The binder, an antibody Fv, covered a face of a Mesorhizobium PqqD family protein where a strand and neighboring loops met helices bearing both hydrophobic and acidic side chains.

Target sequence: MVEIASEMVLRLADDASVQHVGDGAVVLLARSGQLYTCNGTTEAFLDKVDGARSLDQIVDLLSDEFEVDKHMLDQDMAALAAELVTEGILADPGA

Starting design: VH: QVQLVQSGAEVKKPGASVKVSCKAFGYGNFVSDIHWVRQAPGQGLEWVGWIRRLTGKTNYAQKFQGRVTMTRDTSISTAYMELSRLRSDDTAVYYCARAGLLNGSVNIWGQGTMVTVSS VL: DIQMTQSPSSVSASVGDRVTIACRASESIENQLNWYQQRPGKAPQLLIYAGTYLESGVPSRFSGSGSGTDFTLTINSLQPEDFATYYCQQQFSDPYTFGGGTKLEIK

Structure prediction before any mutation:
């Protein structure tokens, strides 16, 4: 499992596109043709990914948006970020 | 390491209610939804609905609208499904299941809770 | 609601055989199809997601194919633990309907 440190800056992979659909999003990876149907929580996370924010900054924004203490989100958001990198939706920050 | 543990079997009379609990252990408590799926004896799987643990938002299959209520208590990492006005054809094993972190694919299942509705 | 039709409803096969199970959606679900295995008395387990992707820990003898409306689960070289009921499920739109199941029995 890829681990994402809180200070790592996250960005979408070059071939990833995100389309907002209903209560969530669809992500397409253009090179593979893989399609993901993401729920609203994952969509909210992806909306904060801009190539400048760290994981920690994204979690701060989500904590404010959902009015939930940051520590309740930290572990789950790190796990989500790791999965998004593993699937190639986020660029590998170690590359 | 992610595990869902459900409350024990229930025997109910027609017209009563049942509330099944589903306690989550491990990571992903706020990223994924909890789905509820039931299976009548000898029958296939039937989707009941989901609850988004982060917000409490729910989505129920229309068949169960008005009879099902899904809730959660984030302080103990537990989701609940309550089904009211029970009838004999509600007899089933009720599973909670957690969607994957990235998509809605259900990949971690609780052990199931048998609910028997008989007079 | 999107209806999911599985065929066959049951199949008898021997260890070592190749088995193919079909699932048809009543309208396009793109690649949003999951396959589950359920052994007797156990909860279902995810095998395949998004039509073709193996869930972690699932043996490579399982494969999924198809898109749109027609999907296939293939099990190469059946093992004793593969005798179970298999369900497809669409995840394209609520309600996330399941197919009726295919029971795979030992011959």
């Amino acid at each position: 499992m890829v681990e994402i440190a809180s200070e790592m800056v996250l960005r979408l992979a070059d071939d990833a596109s995100v389309q907002h659909v209903g209560d969530g999003a669809v992500v397409l990876l253009a090179r593979s043709g893989q399609l993901y149907t993401c729920n609203g929580t994952t969509e909210a996370f992806l909306d904060k990914v801009d190539g400048a924010r760290s994981l920690d900054q994204i979690v701060d924004l989500l904590s404010d948006e959902f009015e939930v203490d940051k520590h309740m989100l930290d572990q789950d958001m790190a796990a989500l970020a790791a999965e998004l990198v593993t699937e190639g939706i986020l660029a590998d920050p170690g590359a | 390491q992610v595990q869902l543990v459900q409350s024990g079997a229930e025997v109910k009379k027609p017209g009563a209610s049942v509330k099944v609990s589903c306690k989550a252990f491990g990571y992903g408590n706020f990223v994924s939804d909890i789905h509820w799926v039931r299976q009548a004896p000898g029958q296939g799987l039937e989707w009941v609905g989901w609850i988004r643990r982060l917000t409490g938002k729910t989505n129920y299959a229309q068949k169960f609208q008005g009879r099902v209520t899904m809730t959660r208590d984030t302080s103990i990492s537990t989701a609940y499904m309550e089904l009211s006005r029970l009838r004999s054809d509600d007899t089933a094993v009720y599973y909670c299941a957690r969607a994957g972190l990235l998509n809605g694919s259900v990949n971690i299942w609780g052990q199931g809770t048998m609910v028997t509705v008989s007079s | 609601d999107i209806q999911m039709t599985q065929s066959p409803s049951s199949v008898s096969a021997s260890v070592g055989d190749r088995v193919t199970i079909a699932c048809r959606a009543s309208e396009s679900i793109e690649n949003q199809l999951n396959w589950y295995q359920q052994r007797p008395g156990k909860a279902p387990q995810l095998l395949i997601y998004a039509g073709t992707y193996l869930e972690s820990g699932v043996p490579s003898r399982f494969s999924g194919s198809g898109s749109g409306t027609d999907f296939t689960l293939t099990i190469n070289s059946l093992q004793p633990e593969d005798f179970a009921t298999y369900y497809c499920q669409q995840q394209f739109s609520d309600p996330y309907t399941f197919g009726g199941g295919t029971k795979l029995e030992i011959k």

All structures and outcomes were computed, not measured in a laboratory. Binder residues are marked VH or VL and numbered sequentially along each chain; unmarked residues belong to the target. Each mutant was made from the incumbent, the best design so far, and its changes were kept only if predicted binding improved.

## Mutant 1

VH K57T/L102Y replaced a lysine salt-bridged to D23 and a CDR-H3 leucine lying among Y36, E83, L84, E87 and I89. Per the model, the pair probably did not alter affinity. The threonine made no lasting contact, while the tyrosine kept most of the leucine's neighbors and hydrogen-bonded to E87. That bond may have offset the lost salt bridge.

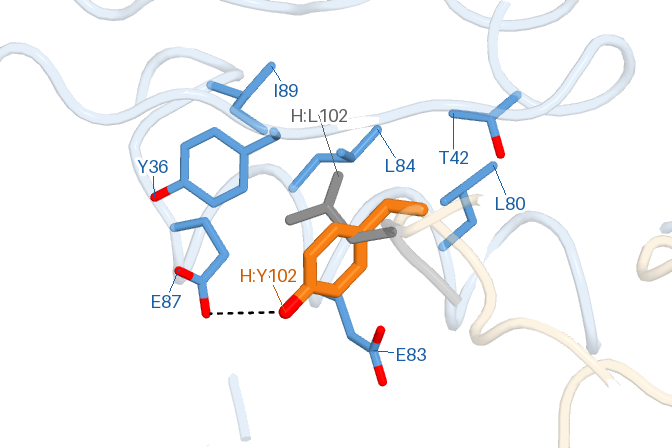
VH L102Y near Y36, E83, L84 and E87, with the old side chain gray, the new one orange and target residues blue. Only one of the repeated predictions is pictured each time, with dashes for its possible hydrogen bonds; only those that persist from model to model count as bonds in the text.

## Mutant 2

VH Y27R/VL Y49F changed a tyrosine that grazed Q75 and D76 and a framework tyrosine without a steady partner. In their presence, predicted binding appeared unaffected. The arginine only brushed M1, D76 and A79, and the phenylalanine remained unengaged, suggesting that both positions were peripheral in this pose.

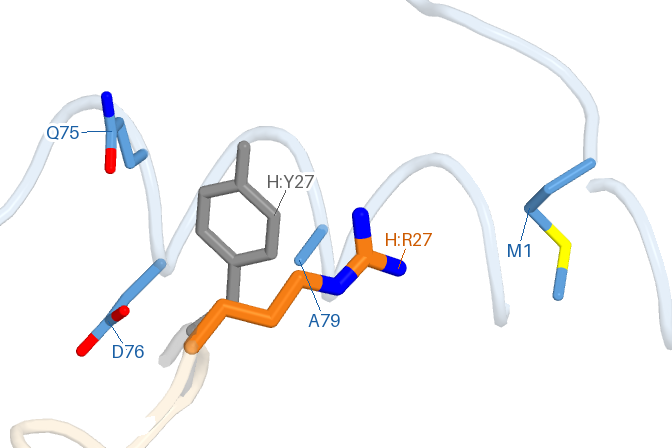
VH Y27R with target M1, Q75, D76 and A79.

## Mutant 3

VH L102M/VL Y53S altered the leucine beside Y36 and L84 and a tyrosine that leaned on and hydrogen-bonded to Q34. The changes seemed not to matter for modelled binding. Methionine, also hydrophobic, preserved the leucine's contacts except I89. Serine scarcely reached Q34, so that interaction was apparently dispensable.

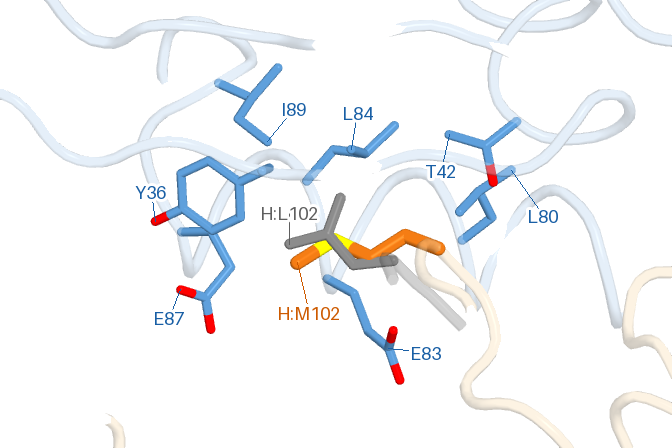
VH L102M with target Y36, E83, L84, E87 and I89.

## Mutant 4

VH L102M/VL Y53H changed the same leucine beside Y36 and the same tyrosine at Q34. According to the model, affinity probably stayed level. Methionine lay against Y36, L84 and E87, and histidine only skimmed Q34, again implying tolerance at both positions.

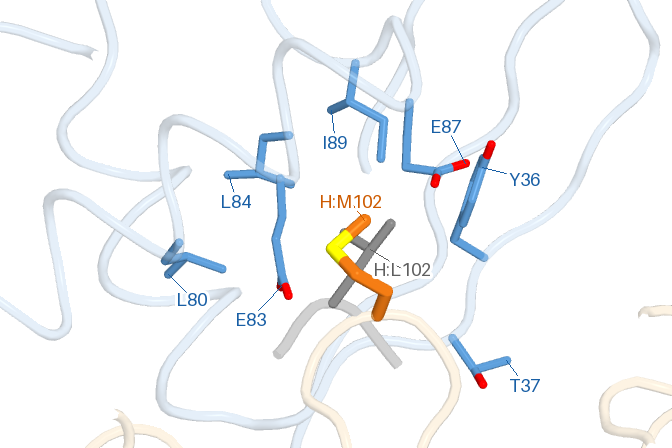
VH L102M with target Y36, T37, L84 and E87.

## Mutant 5

VH G28N/G104L gave side chains to two glycines: the first hydrogen-bonded to D76 through its backbone, and the second grazed T37. With these changes, predicted binding appeared enhanced, and the mutant became the incumbent.

VH L104 lay across T37, C38 and N39 and formed hydrogen bonds to T37, including one between the two backbones. VH R52 gained a bond to T41, while VH L101 lost its bond to T42 and VH N28 only brushed D76. The leucine plausibly helped by covering the strand and shielding backbone bonds from water, although neither change was tested alone.

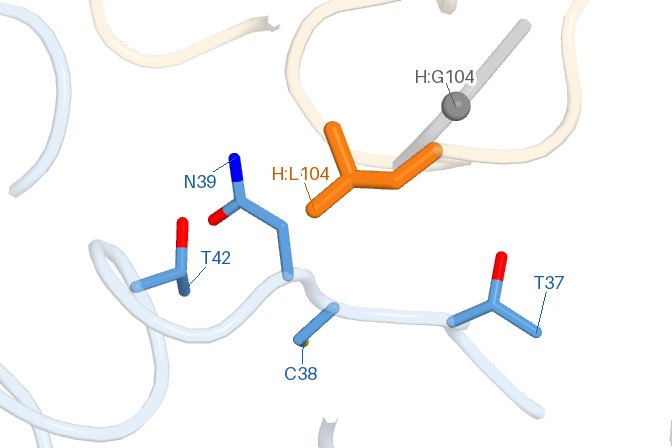
VH G104L with target T37, C38, N39 and T42.

## Mutant 6

VL Q32I/Y53M replaced residues that now rested on V21 and L35, respectively. The pair seemed to make no difference to computed binding. Isoleucine kept V21, methionine touched Q34 and L35, and VH N103 lost a hydrogen bond to T37. The nonpolar replacements probably did little more than reproduce existing packing.

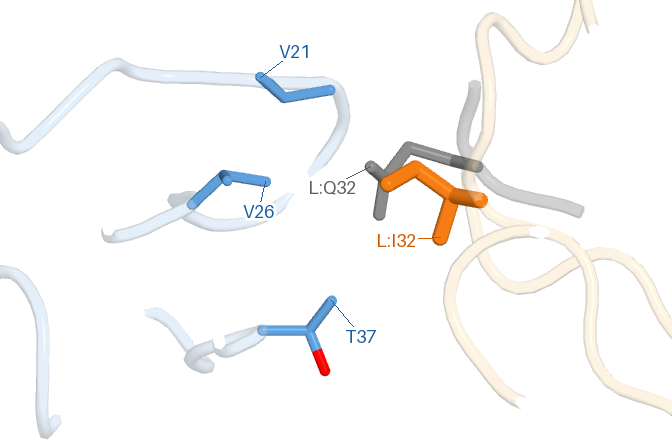
VL Q32I with target V21, V26 and T37.

## Mutant 7

VH Y27R/T55V changed a tyrosine in marginal contact with A79 and a threonine resting on F66. Per the model, the pair probably lowered affinity. Valine retained F66, and arginine found no stable partner. Elsewhere, VH R52 exchanged its T41 bond for a salt bridge to D23, and VH N103 and VH L104 each lost a bond to T37. A loosened hold on the strand could explain the decline, but how the changes caused it was unclear.

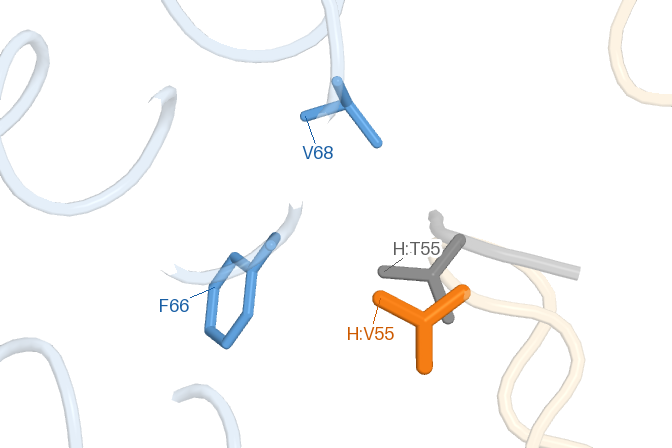
VH T55V with target F66 and V68.

## Mutant 8

VH L101M/N103G replaced a leucine touching E83 and an asparagine hydrogen-bonded to T37. The changes seemed to help predicted binding and were carried forward. Methionine stretched along A79, L80 and E83, while glycine bonded backbone to backbone with T37. The longer, flexible side chain may have fitted the helix better, and glycine may have eased the loop against the strand; their contributions were not separated.

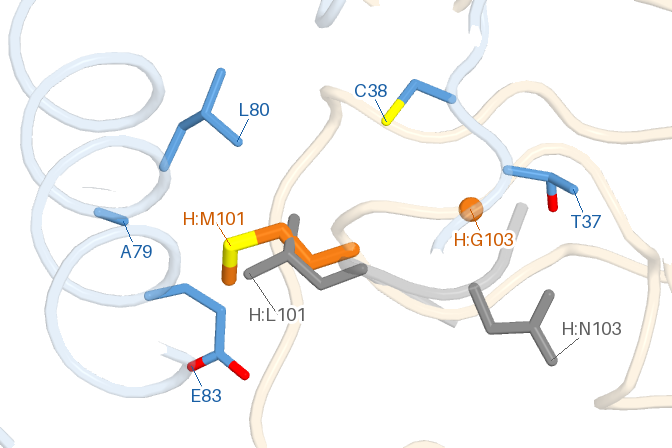
VH L101M/N103G with target T37, C38, A79, L80 and E83.

## Mutant 9

VL Q32F/Y53R altered the residues contacting V21 and L35. In their presence, modelled binding appeared diminished. Phenylalanine moved onto L35 and T37, and arginine formed a hydrogen bond to Y36 and a salt bridge to E87. However, CDR-H2 lost contacts with T41, D76 and V68, which may have outweighed these gains.

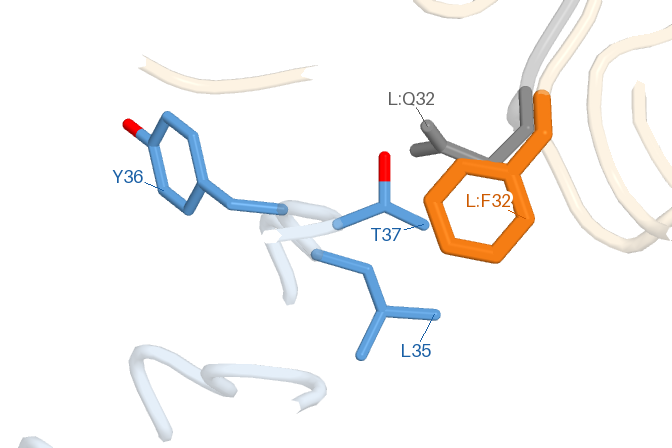
VL Q32F with target L35, Y36 and T37, the old binder overlaid on the new pose.

## Mutant 10

VL E30F/Q91H replaced a glutamate lying against V21 and a glutamine with no persistent contact. The model indicated that affinity was probably unchanged. Phenylalanine kept V21 and histidine reached T37, but VH L104 lost a backbone hydrogen bond to that same threonine. The gain and loss may have cancelled.

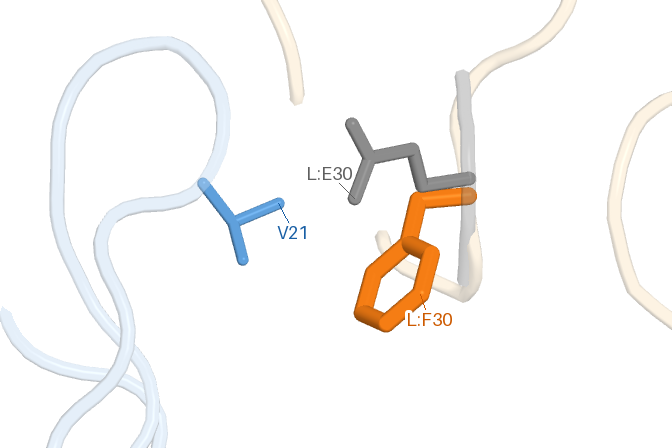
VL E30F with target V21.

## Mutant 11

VH R52N/L102V shortened the arginine bonded to T41 and the leucine among Y36, E83, L84 and E87. With both in place, predicted binding appeared unaffected. Asparagine preserved the T41 bond, whereas valine retained only E83. The pose shifted, breaking the bond from VH D33 to N39, but new CDR-H1 backbone bonds to D76 and T41 possibly compensated.

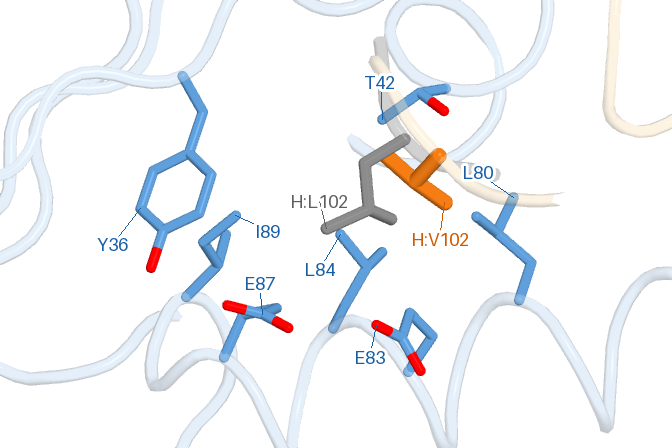
VH L102V with target Y36, E83, L84 and E87.

## Mutant 12

VH D33Q/VL Y96S changed the aspartate bonded to N39 and a tyrosine that both pressed against and hydrogen-bonded to D23. The pair seemed to hurt predicted binding severely. No reliable pose emerged, so new contacts could not be assigned. One or both original residues probably helped position the Fv on the target's loops.

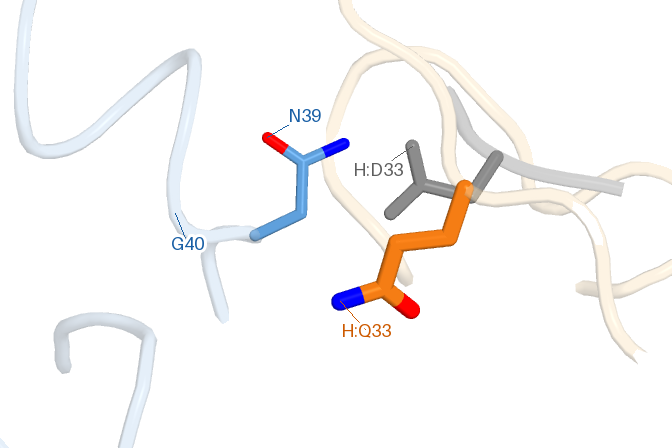
VH D33Q with target N39 and G40.

## Mutant 13

VH Y27N/VL Y49V replaced one tyrosine grazing A79 and another that now lay on L35 and hydrogen-bonded to Q34 and the L35 backbone. Per the model, the changes probably did not alter affinity. Asparagine had no steady partner and valine only brushed T37, suggesting that the framework tyrosine's bonds contributed little net benefit.

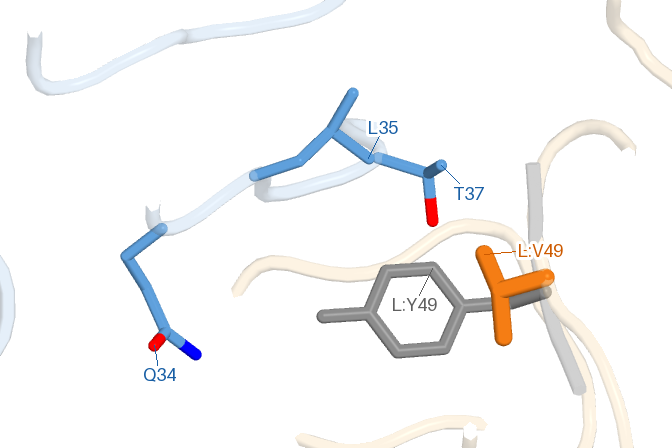
VL Y49V with target Q34, L35 and T37.

## Mutant 14

VH M101P/VL Y53R changed the methionine spanning A79, L80 and E83 and the tyrosine on L35. In their presence, computed binding appeared greatly diminished. Proline touched only L80, and VH L104 lost a backbone bond to T37, although arginine again engaged Y36 and E87. Proline's short, rigid ring may have cost helix coverage and distorted CDR-H3. The arginine, shared with mutant 9, may also have contributed.

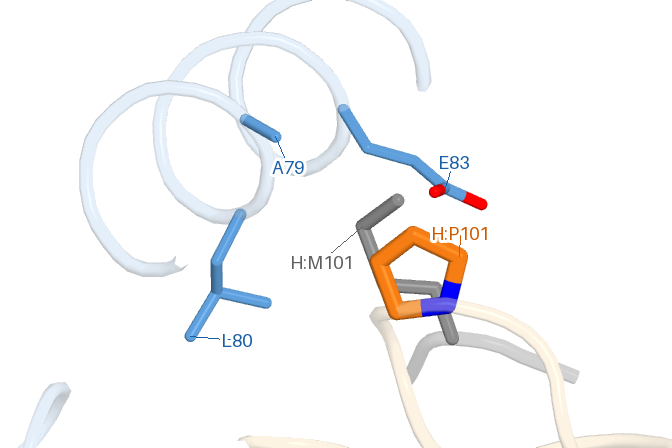
VH M101P with target A79, L80 and E83.

## Mutant 15

VH R52Y/VL S93G replaced the arginine bonded to T41 and a serine lightly contacting D23. The changes seemed to do substantial harm to modelled binding. Tyrosine settled against D23 and G40 and bonded to their backbones, while glycine made no steady contact. The pose shifted, VH D33 lost its N39 bond, and VH L54 left L73 and D76. The bulky ring may have displaced the Fv; mutant 11 had also shifted, without penalty, but had kept the T41 bond.

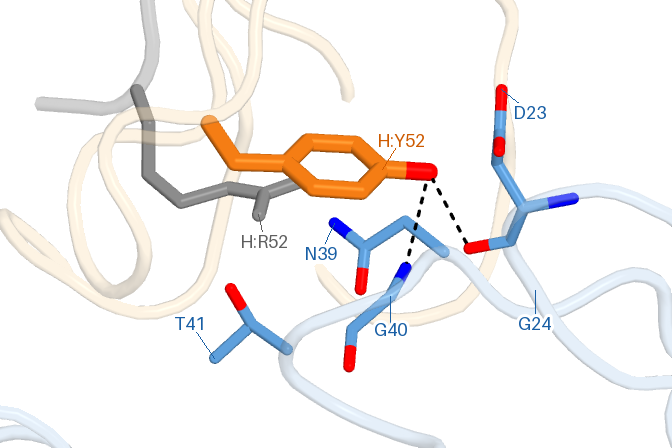
VH R52Y with target D23, N39, G40 and T41.

## Mutant 16

VH L102I/VL D94R altered the leucine among Y36, E83, L84 and E87 and an aspartate whose backbone bonded to D23, leaving two negative charges close together. Per the model, the pair probably boosted affinity, and this mutant became the incumbent. Arginine kept the backbone bond and added packing and a salt bridge with D23. Isoleucine retained Y36, E83 and L84. Turning repulsion into attraction was the likeliest explanation, though the arginine was not tested alone.

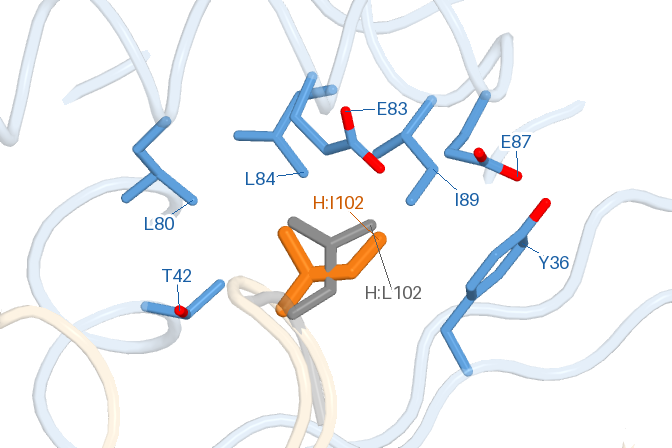
VH L102I with target Y36, E83, L84 and E87.

## Mutant 17

VH I102H/VL Y53I replaced the isoleucine against Y36, E83 and L84 and the tyrosine that lay on L35 and bonded to the G33 backbone. With these changes, predicted binding appeared sharply reduced. Histidine only grazed Y36 and T37, the new isoleucine scarcely met Q34, and VH L104 lost a backbone bond to T37. Each position had tolerated other replacements, so the cause may have been histidine's polarity at a partly hydrophobic patch or the loss of both sets of contacts together.

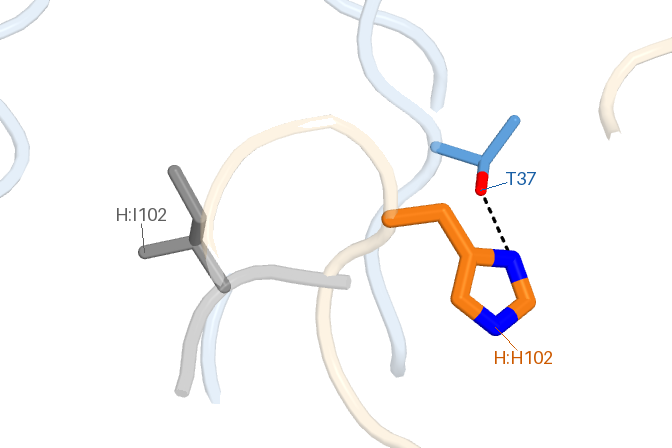
VH I102H with target T37, the old binder overlaid on the new pose.

## Final design and target preferences

Mutant 16 was the best design, with predicted binding far better than at the start. It carried VH G28N/L101M/L102I/N103G/G104L and VL D94R.

Final sequence: VH: QVQLVQSGAEVKKPGASVKVSCKAFGYNNFVSDIHWVRQAPGQGLEWVGWIRRLTGKTNYAQKFQGRVTMTRDTSISTAYMELSRLRSDDTAVYYCARAGMIGLSVNIWGQGTMVTVSS VL: DIQMTQSPSSVSASVGDRVTIACRASESIENQLNWYQQRPGKAPQLLIYAGTYLESGVPSRFSGSGSGTDFTLTINSLQPEDFATYYCQQQFSRPYTFGGGTKLEIK

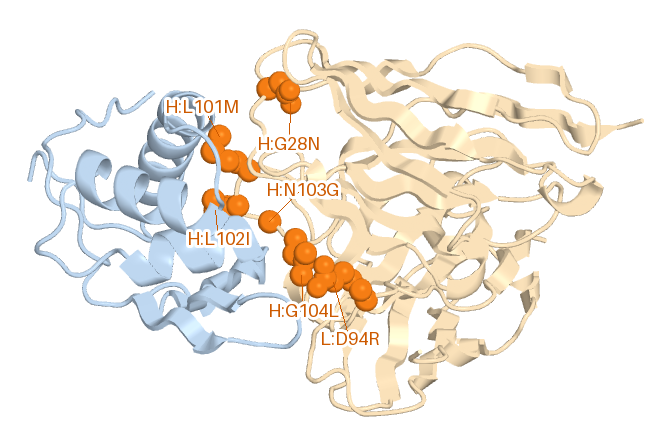
The final complex, with the target pale blue, the binder pale orange and side chains differing from the start as orange spheres.

The predictions favored a CDR-H3 that joined backbone hydrogen bonding at T37 to hydrophobic packing. VH L104 covered the strand next to a glycine at VH 103, flexible VH M101 followed A79, L80 and E83, and VH I102 met Y36 and L84. Leucine, methionine, valine and tyrosine were also accommodated at VH 102. VH F30, VH V31, VH L54 and VH T55 extended the interface over D76, L80, L73 and F66.

At the target's loops, the predictions favored polar complementarity: a positive side chain at VL 94 and tyrosine at VL 96 facing D23, and aspartate at VH 33 facing N39. VL 30 and VL 49 were more permissive.

The combinations to avoid included those placing proline at VH 101, histidine at VH 102, tyrosine at VH 52 or arginine at VL 53, as well as VH Y27R/T55V and VH D33Q/VL Y96S. Because every change came with a partner, individual blame remained an inference. New salt bridges did not ensure better predicted binding when the hold on T37 or the helices loosened.